The target is a cold-shock protein from Neisseria.

Target sequence: MRYYGTITRWNSKRGFGAATIEDTGQEIFLALAAFTTLTRLPAEGQHISFNITEGRRGRKEAENVCFTLDCADCFDVLVPPPKNPSPANRPSSA

Starting nanobody, numbered sequentially along the chain: DVQLQASGGGSVQAGGSLRLSCVASQNIDDDWLKGWYRQVPGSQRERVALIQNEYIHIAGSVEGRFTISRDNAKNSIYLQMNNLKPEDSAVYYCRALDDGDYWGQGTQVTVSS

Backbone model:
């Protein structure tokens, strides 16, 4: 099942943080390697989509994470993705 | 505007070792996401290793055999490849990501049995 959320905490020194699901407000553990394609550095406030898996200790973790601005598969959900990307930037060139 | 130059590839027999180097044309500090990827012709580029600050990730297929490291004073990223196998044969690309996304030109690794 695909979820939509926002990065609400990100520790760039350790490469971990949390995503908060829009529908429920639930926090989900988020690691840098969980991103399938890294087009930019993760930061608080970015909109993402992901699946949830359970770790061995019952902790829910994000997997197959992508930024909603970049993810073609994000349109598969019935709820449309946000229209406006994070403002700072758009480096469409390259 | 950052250029990455990858080197250190070559031909080795299975069980051998190689060390790949990637030198950036400008300063790349710990906050840059740095990595090594590899690609076999006809396949998608595969993530091999990442390093950013204290975070290190190694792909499961090479865990225990490959190590990523960096030397910020030399603007360099390294991949130590030990116990090489024929399936490790590929073109290896280094990457550095910050506000921009930069890739090296690739260096060929060929492992023969």

Nothing here is measured: all structures and effects on binding are a model's predictions.

## Mutant 1: I58Y

I58Y is predicted to render the binder more potent at binding the target. Neither side chain at this CDR2 position touches the target consistently, so the contacts do not explain the gain. The mutant becomes the working design.

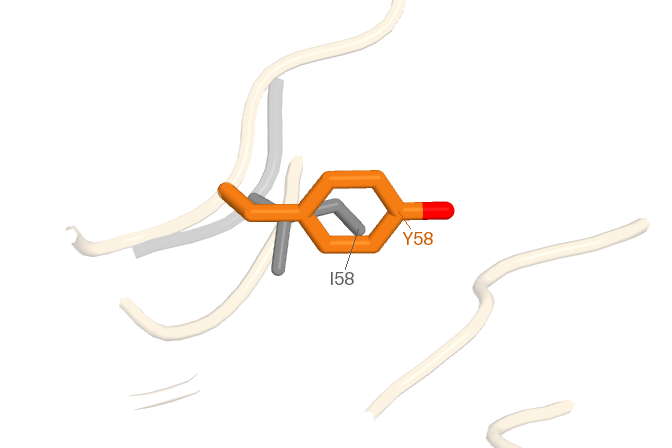
I58Y, with no target residue near enough to draw; close-ups show old side chains in gray, new ones in orange and target residues in blue. The close-ups each come from a single predicted structure, whose polar contacts are dashed; the discussion ignores those that don't recur across predictions.

## Mutant 2: Q52H

Following Q52H, the binder is expected to bind about as tightly as the working design. In CDR2, glutamine only grazes the target, whereas histidine hydrogen-bonds to the backbone of target S12 and rests against target L32 and L41. Binder L33 gains target L32, but binder L97 loses target L41, so the changes may offset one another. Q52H is set aside.

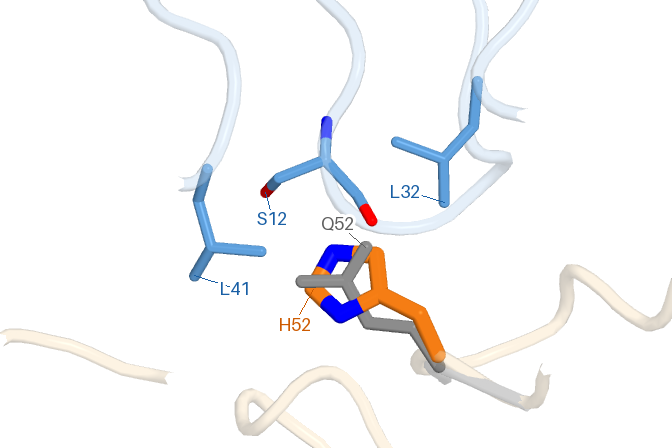
Q52H with target S12, L32 and L41, the old binder overlaid on the new pose.

## Mutant 3: Y55H and L97P

Y55H with L97P greatly weakens predicted binding. The CDR2 tyrosine covers target R14, G15, L32 and A33 and hydrogen-bonds to the A33 backbone; histidine touches only target A33 and A34. In CDR3, leucine lies along the target's L38–L41 loop, whereas proline meets target K13 and R14 in a different pose. Either substitution could dislodge the binder, and neither is kept.

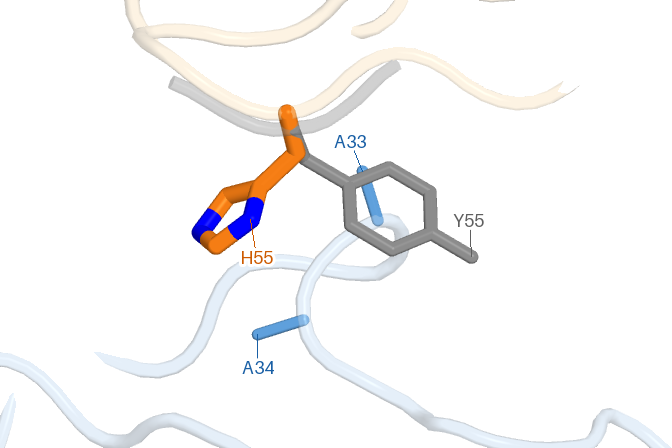
Y55H with target A33 and A34, the old binder overlaid on the new pose.

## Mutant 4: W32Y, Q52H and D99N

Together, W32Y, Q52H and D99N render the binder more potent in the model. The pose shifts and H52 again meets target L32 and L41, while positions 32 (CDR1) and 99 (CDR3) make no lasting contact before or after. Since Q52H alone is about neutral, the gain probably involves the other mutations, though the contacts do not show how. All three enter the working design.

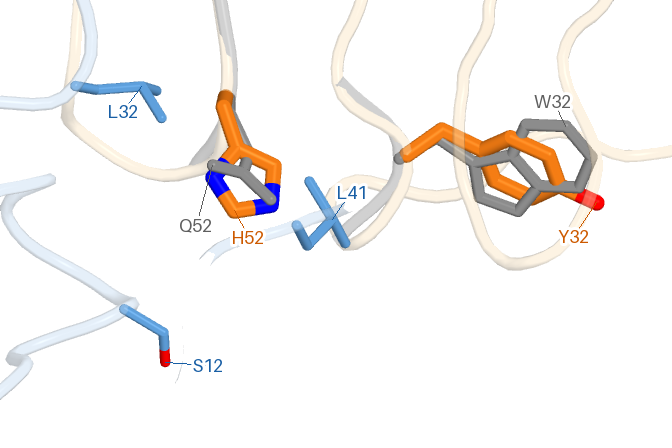
Q52H and W32Y with target S12, L32 and L41, the old binder overlaid on the new pose.

## Mutant 5: N53E and Y55L

Following N53E and Y55L, the binder is predicted to bind far less tightly, and it cannot be placed with confidence. N53 hydrogen-bonds to the backbone of target S12 and leans on target K13. Glutamate lacks its side-chain hydrogen-bond donor, and leucine lacks the ring and hydroxyl of Y55. Either loss could matter, and both mutations are dropped.

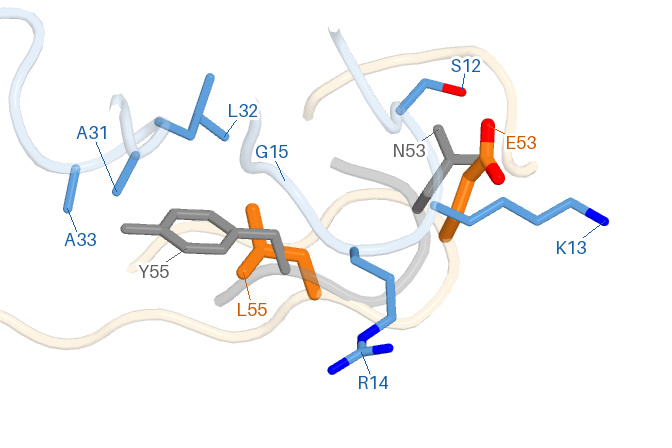
N53E and Y55L with target S12–G15 and A31–A33.

## Mutant 6: D101L

D101L sharply weakens computed binding and leaves the pose uncertain. This CDR3 aspartate has no persistent target contact to lose. It may support the loop's shape, but that is conjecture. D101 stays.

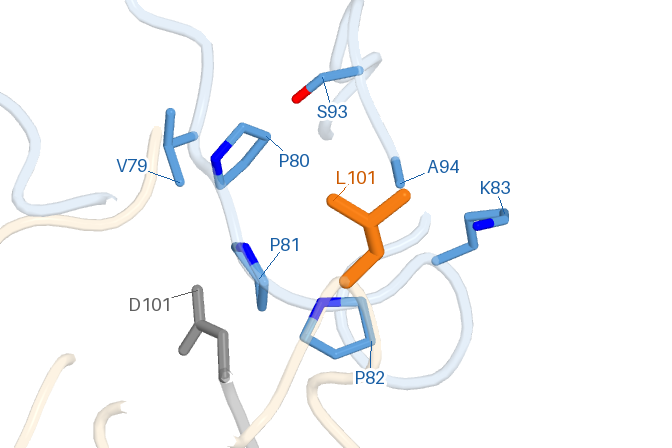
D101L overlaid on the earlier pose, with target V79–K83, S93 and A94.

## Mutant 7: H52Y and D98K

H52Y and D98K are expected to render the binder more potent. In a shifted pose, tyrosine keeps the histidine's contacts with target L32 and L41 and adds S12. Its larger ring plausibly covers the leucines better. However, D98K also reverses a CDR3 charge, and although both side chains only brush target L41, it may share the credit. Both join the working design.

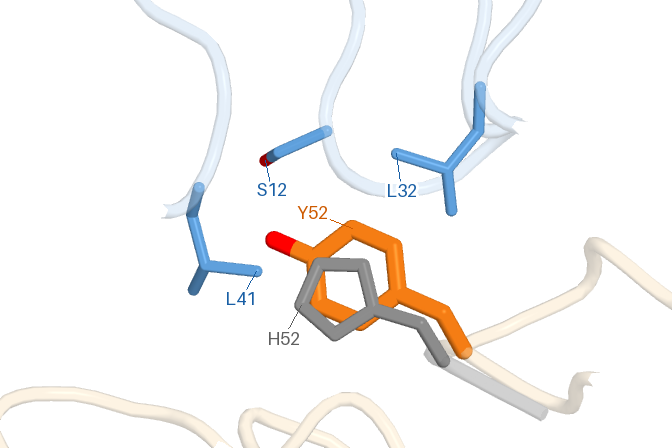
H52Y with target S12, L32 and L41.

## Mutant 8: L33F

Following L33F, the binder is modelled to bind more tightly. This CDR1 leucine touches target L32, L38 and L41; phenylalanine retains L32 and L38, and the pose adjusts so that binder L50 meets target A33. The broad, nonpolar ring probably fits this hydrophobic patch better despite giving up a neighbor. L33F is carried forward.

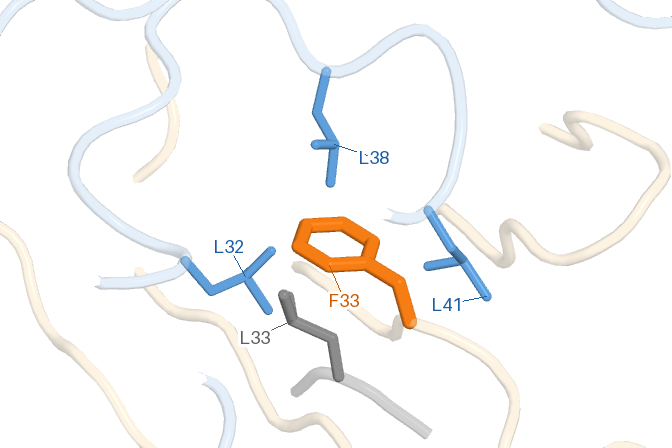
L33F with target L32, L38 and L41.

## Mutant 9: F33S, Y52H and G100F

Combining F33S, Y52H and G100F severely weakens predicted binding. Serine hardly reaches target L32 and L38, against which phenylalanine sits. H52 keeps target L32 and L41 and bonds to the S12 backbone, while F100 in CDR3 picks up target P87 and R90 as the pose moves. Uncovering the leucine patch is a likely cost, but it is not isolated. None of the three is retained.

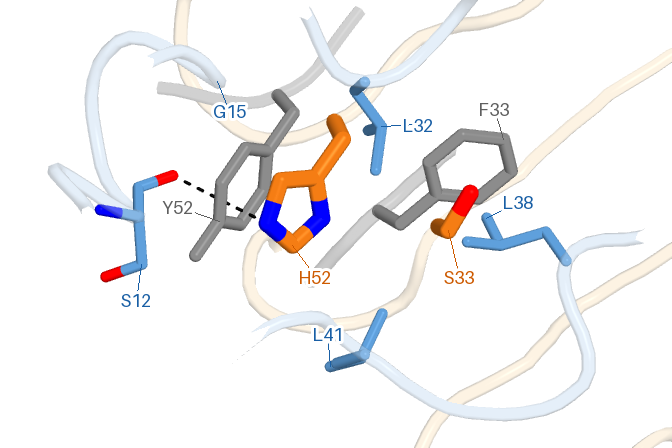
F33S and Y52H with target S12, G15, L32, L38 and L41.

## Mutant 10: Y52W and L97I

Y52W with L97I renders the binder far less potent in the prediction, with no reliable pose. Tryptophan may be too bulky for the space Y52 occupies among target S12, L32 and L41. Alternatively, isoleucine, which branches closer to the backbone, may fit poorly where L97 meets target L38, T39 and R40. The working design is unchanged.

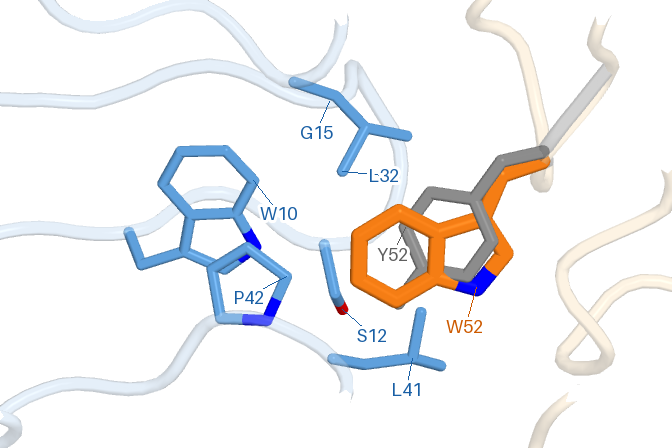
Y52W with target W10, S12, G15, L32, L41 and P42.

## Mutant 11: E54P

Following E54P, the binder is expected to bind much less tightly, and its placement becomes doubtful. E54 in CDR2 rests against target K13, and their backbones share a hydrogen bond. Proline has no backbone NH and restricts the turn, either of which could break this pairing. E54P is discarded.

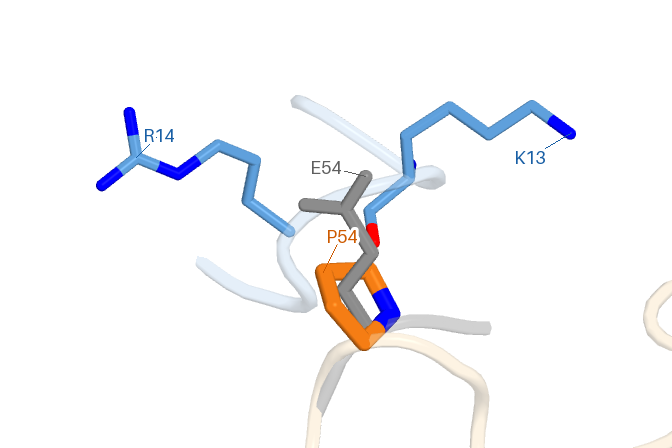
E54P overlaid on the earlier pose, with target K13 and R14.

## Mutant 12: F33L and K98Y

F33L with K98Y weakens modelled binding. Leucine touches target L32 and L41 in place of L32 and L38, and binder L50 loses target A33. Y98 settles against target L41, which lysine only skims. Undoing the favorable L33F could account for the decline, leaving the tyrosine's own effect unknown. Neither mutation is adopted.

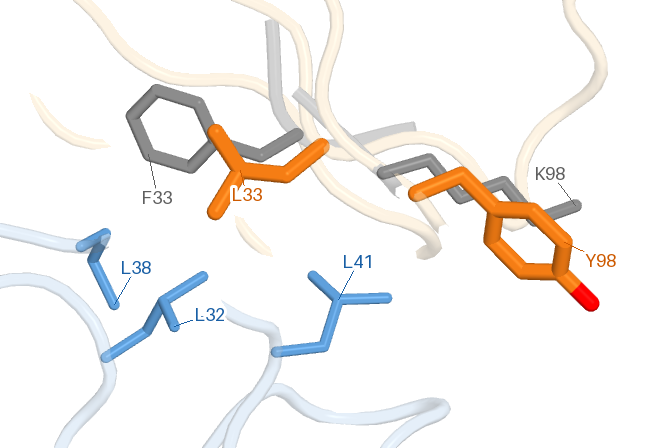
F33L and K98Y with target L32, L38 and L41.

## Mutant 13: Y52S, Y55F and Y102S

Y52S, Y55F and Y102S are predicted to render the binder much less potent, and no dependable pose emerges. Serine removes the ring that covers target L32 and L41. Phenylalanine keeps the ring at 55 but lacks the hydroxyl that presumably bonds to the backbone of target A33. Y102 in CDR3 has no regular target contact. Their effects cannot be separated, and all three tyrosines stay.

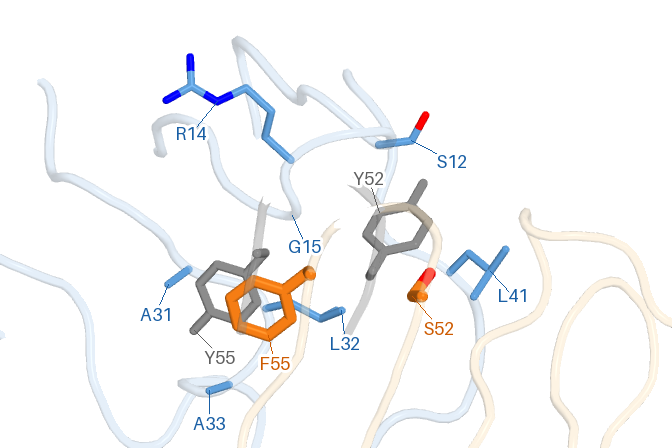
Y52S and Y55F with target S12, R14, G15, A31–A33 and L41.

## Mutant 14: D31Y

Following D31Y, the binder is computed to bind far less tightly. This CDR1 aspartate just reaches target L41, and tyrosine only grazes target S12 and L41 in a shifted pose. Such faint contacts do not explain so large a loss. D31 is kept.

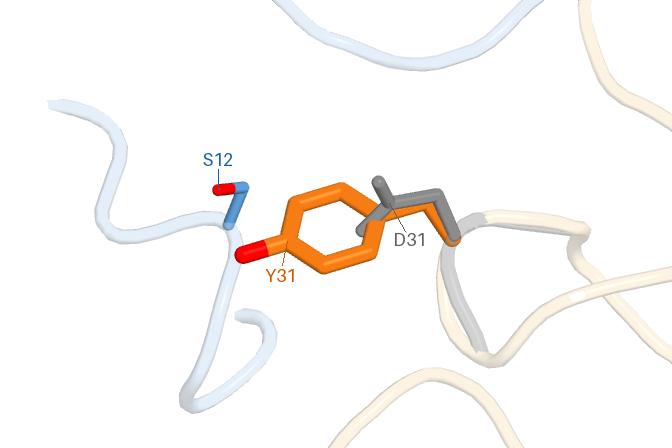
D31Y with target S12, the old binder overlaid on the new pose.

## Mutant 15: K98W

K98W weakens predicted binding. The pose shifts, yet tryptophan, like lysine, makes only glancing contact with target L41. Losing the charge or adding bulk may be responsible, but the contacts leave this open. K98 remains.

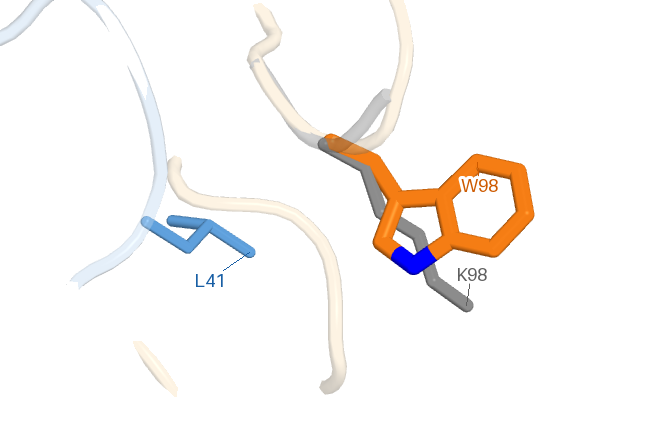
K98W with target L41, the old binder overlaid on the new pose.

## Mutant 16: E54Q

E54Q is expected to render the binder neither appreciably more nor less potent. Glutamine preserves both the packing and the backbone hydrogen bond with target K13, while a shift brings binder framework residues R45 and Y93 against target P91. Taken with E54P, this suggests that the backbone matters more here than the negative charge. The working design keeps E54.

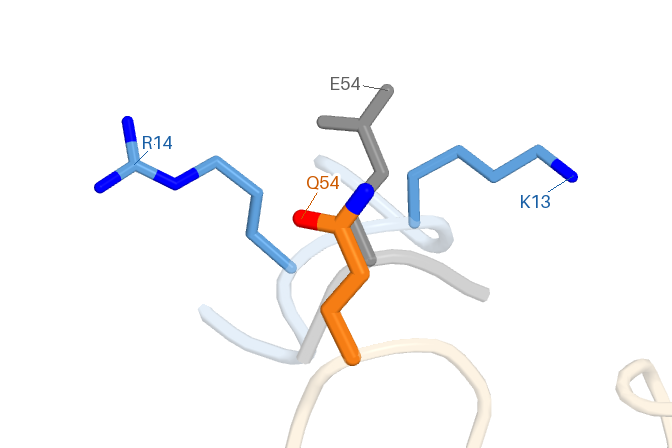
E54Q with target K13 and R14.

## Mutant 17: Y55H and G100S

Following Y55H and G100S, the binder is predicted to bind far less tightly. The pose moves, and histidine retains target G15 and L32 but loses R14, A31 and A33, including the hydrogen bond. Position 100 stays clear of the target. The shorter side chain at 55 is a plausible cause, though replacing glycine could also strain CDR3. Neither mutation is kept.

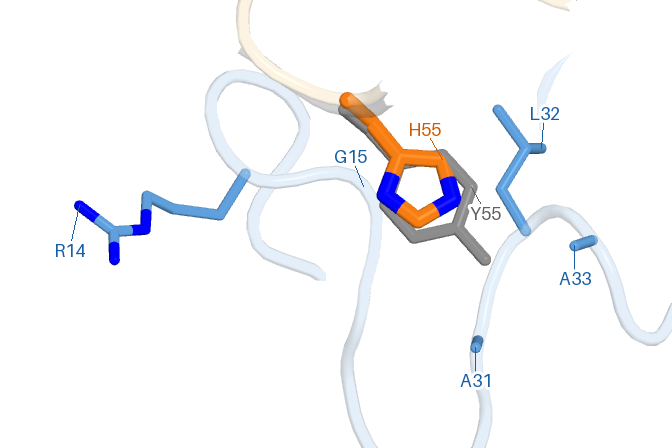
Y55H with target R14, G15 and A31–A33.

## What the target wants from a binder

The best design is mutant 8, which carries W32Y, L33F, Q52Y, I58Y, D98K and D99N. It is predicted to bind far better than the starting nanobody, with a confidently modelled interface.

Final sequence: DVQLQASGGGSVQAGGSLRLSCVASQNIDDDYFKGWYRQVPGSQRERVALIYNEYIHYAGSVEGRFTISRDNAKNSIYLQMNNLKPEDSAVYYCRALKNGDYWGQGTQVTVSS

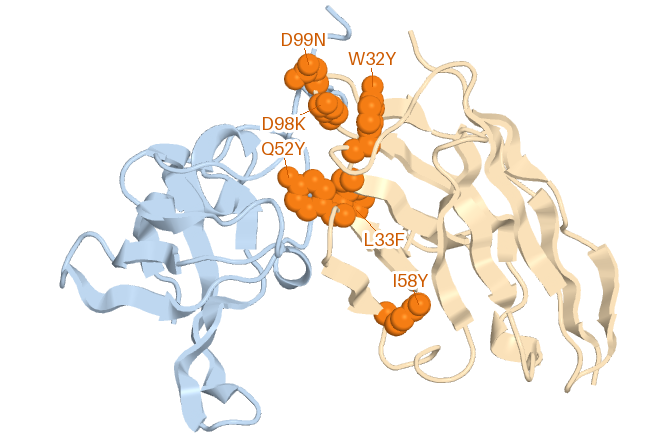
The final complex, with the target in pale blue, the binder in pale orange and side chains that differ from the start as orange spheres.

The predictions favor covering the target's L32, L38 and L41 with aromatic rings: phenylalanine at binder position 33 and, with less direct evidence, tyrosine at 52. Binder L97 lies along target L38–R40, while binder L50 and H57 rest on target A33.

Around this patch, the favored design hydrogen-bonds to the target's backbone, through binder R47 to A33 and F35, N53 to S12, Y55 to A33, and R95 to L38. Position 54 pairs with target K13 through its own backbone and accepts glutamate or glutamine. Y55 and L97 appear worth preserving, since every mutant replacing either fares far worse, although always alongside other mutations.

The predictions disfavor proline at 54 and, individually, D31Y, K98W and D101L. Serine or tryptophan at 52 and serine at 33 are suspect, but appear only in combinations. Near this target's leucines, the model rewards hydrophobic side chains that fit the patch, and added bulk alone is no guarantee of a gain.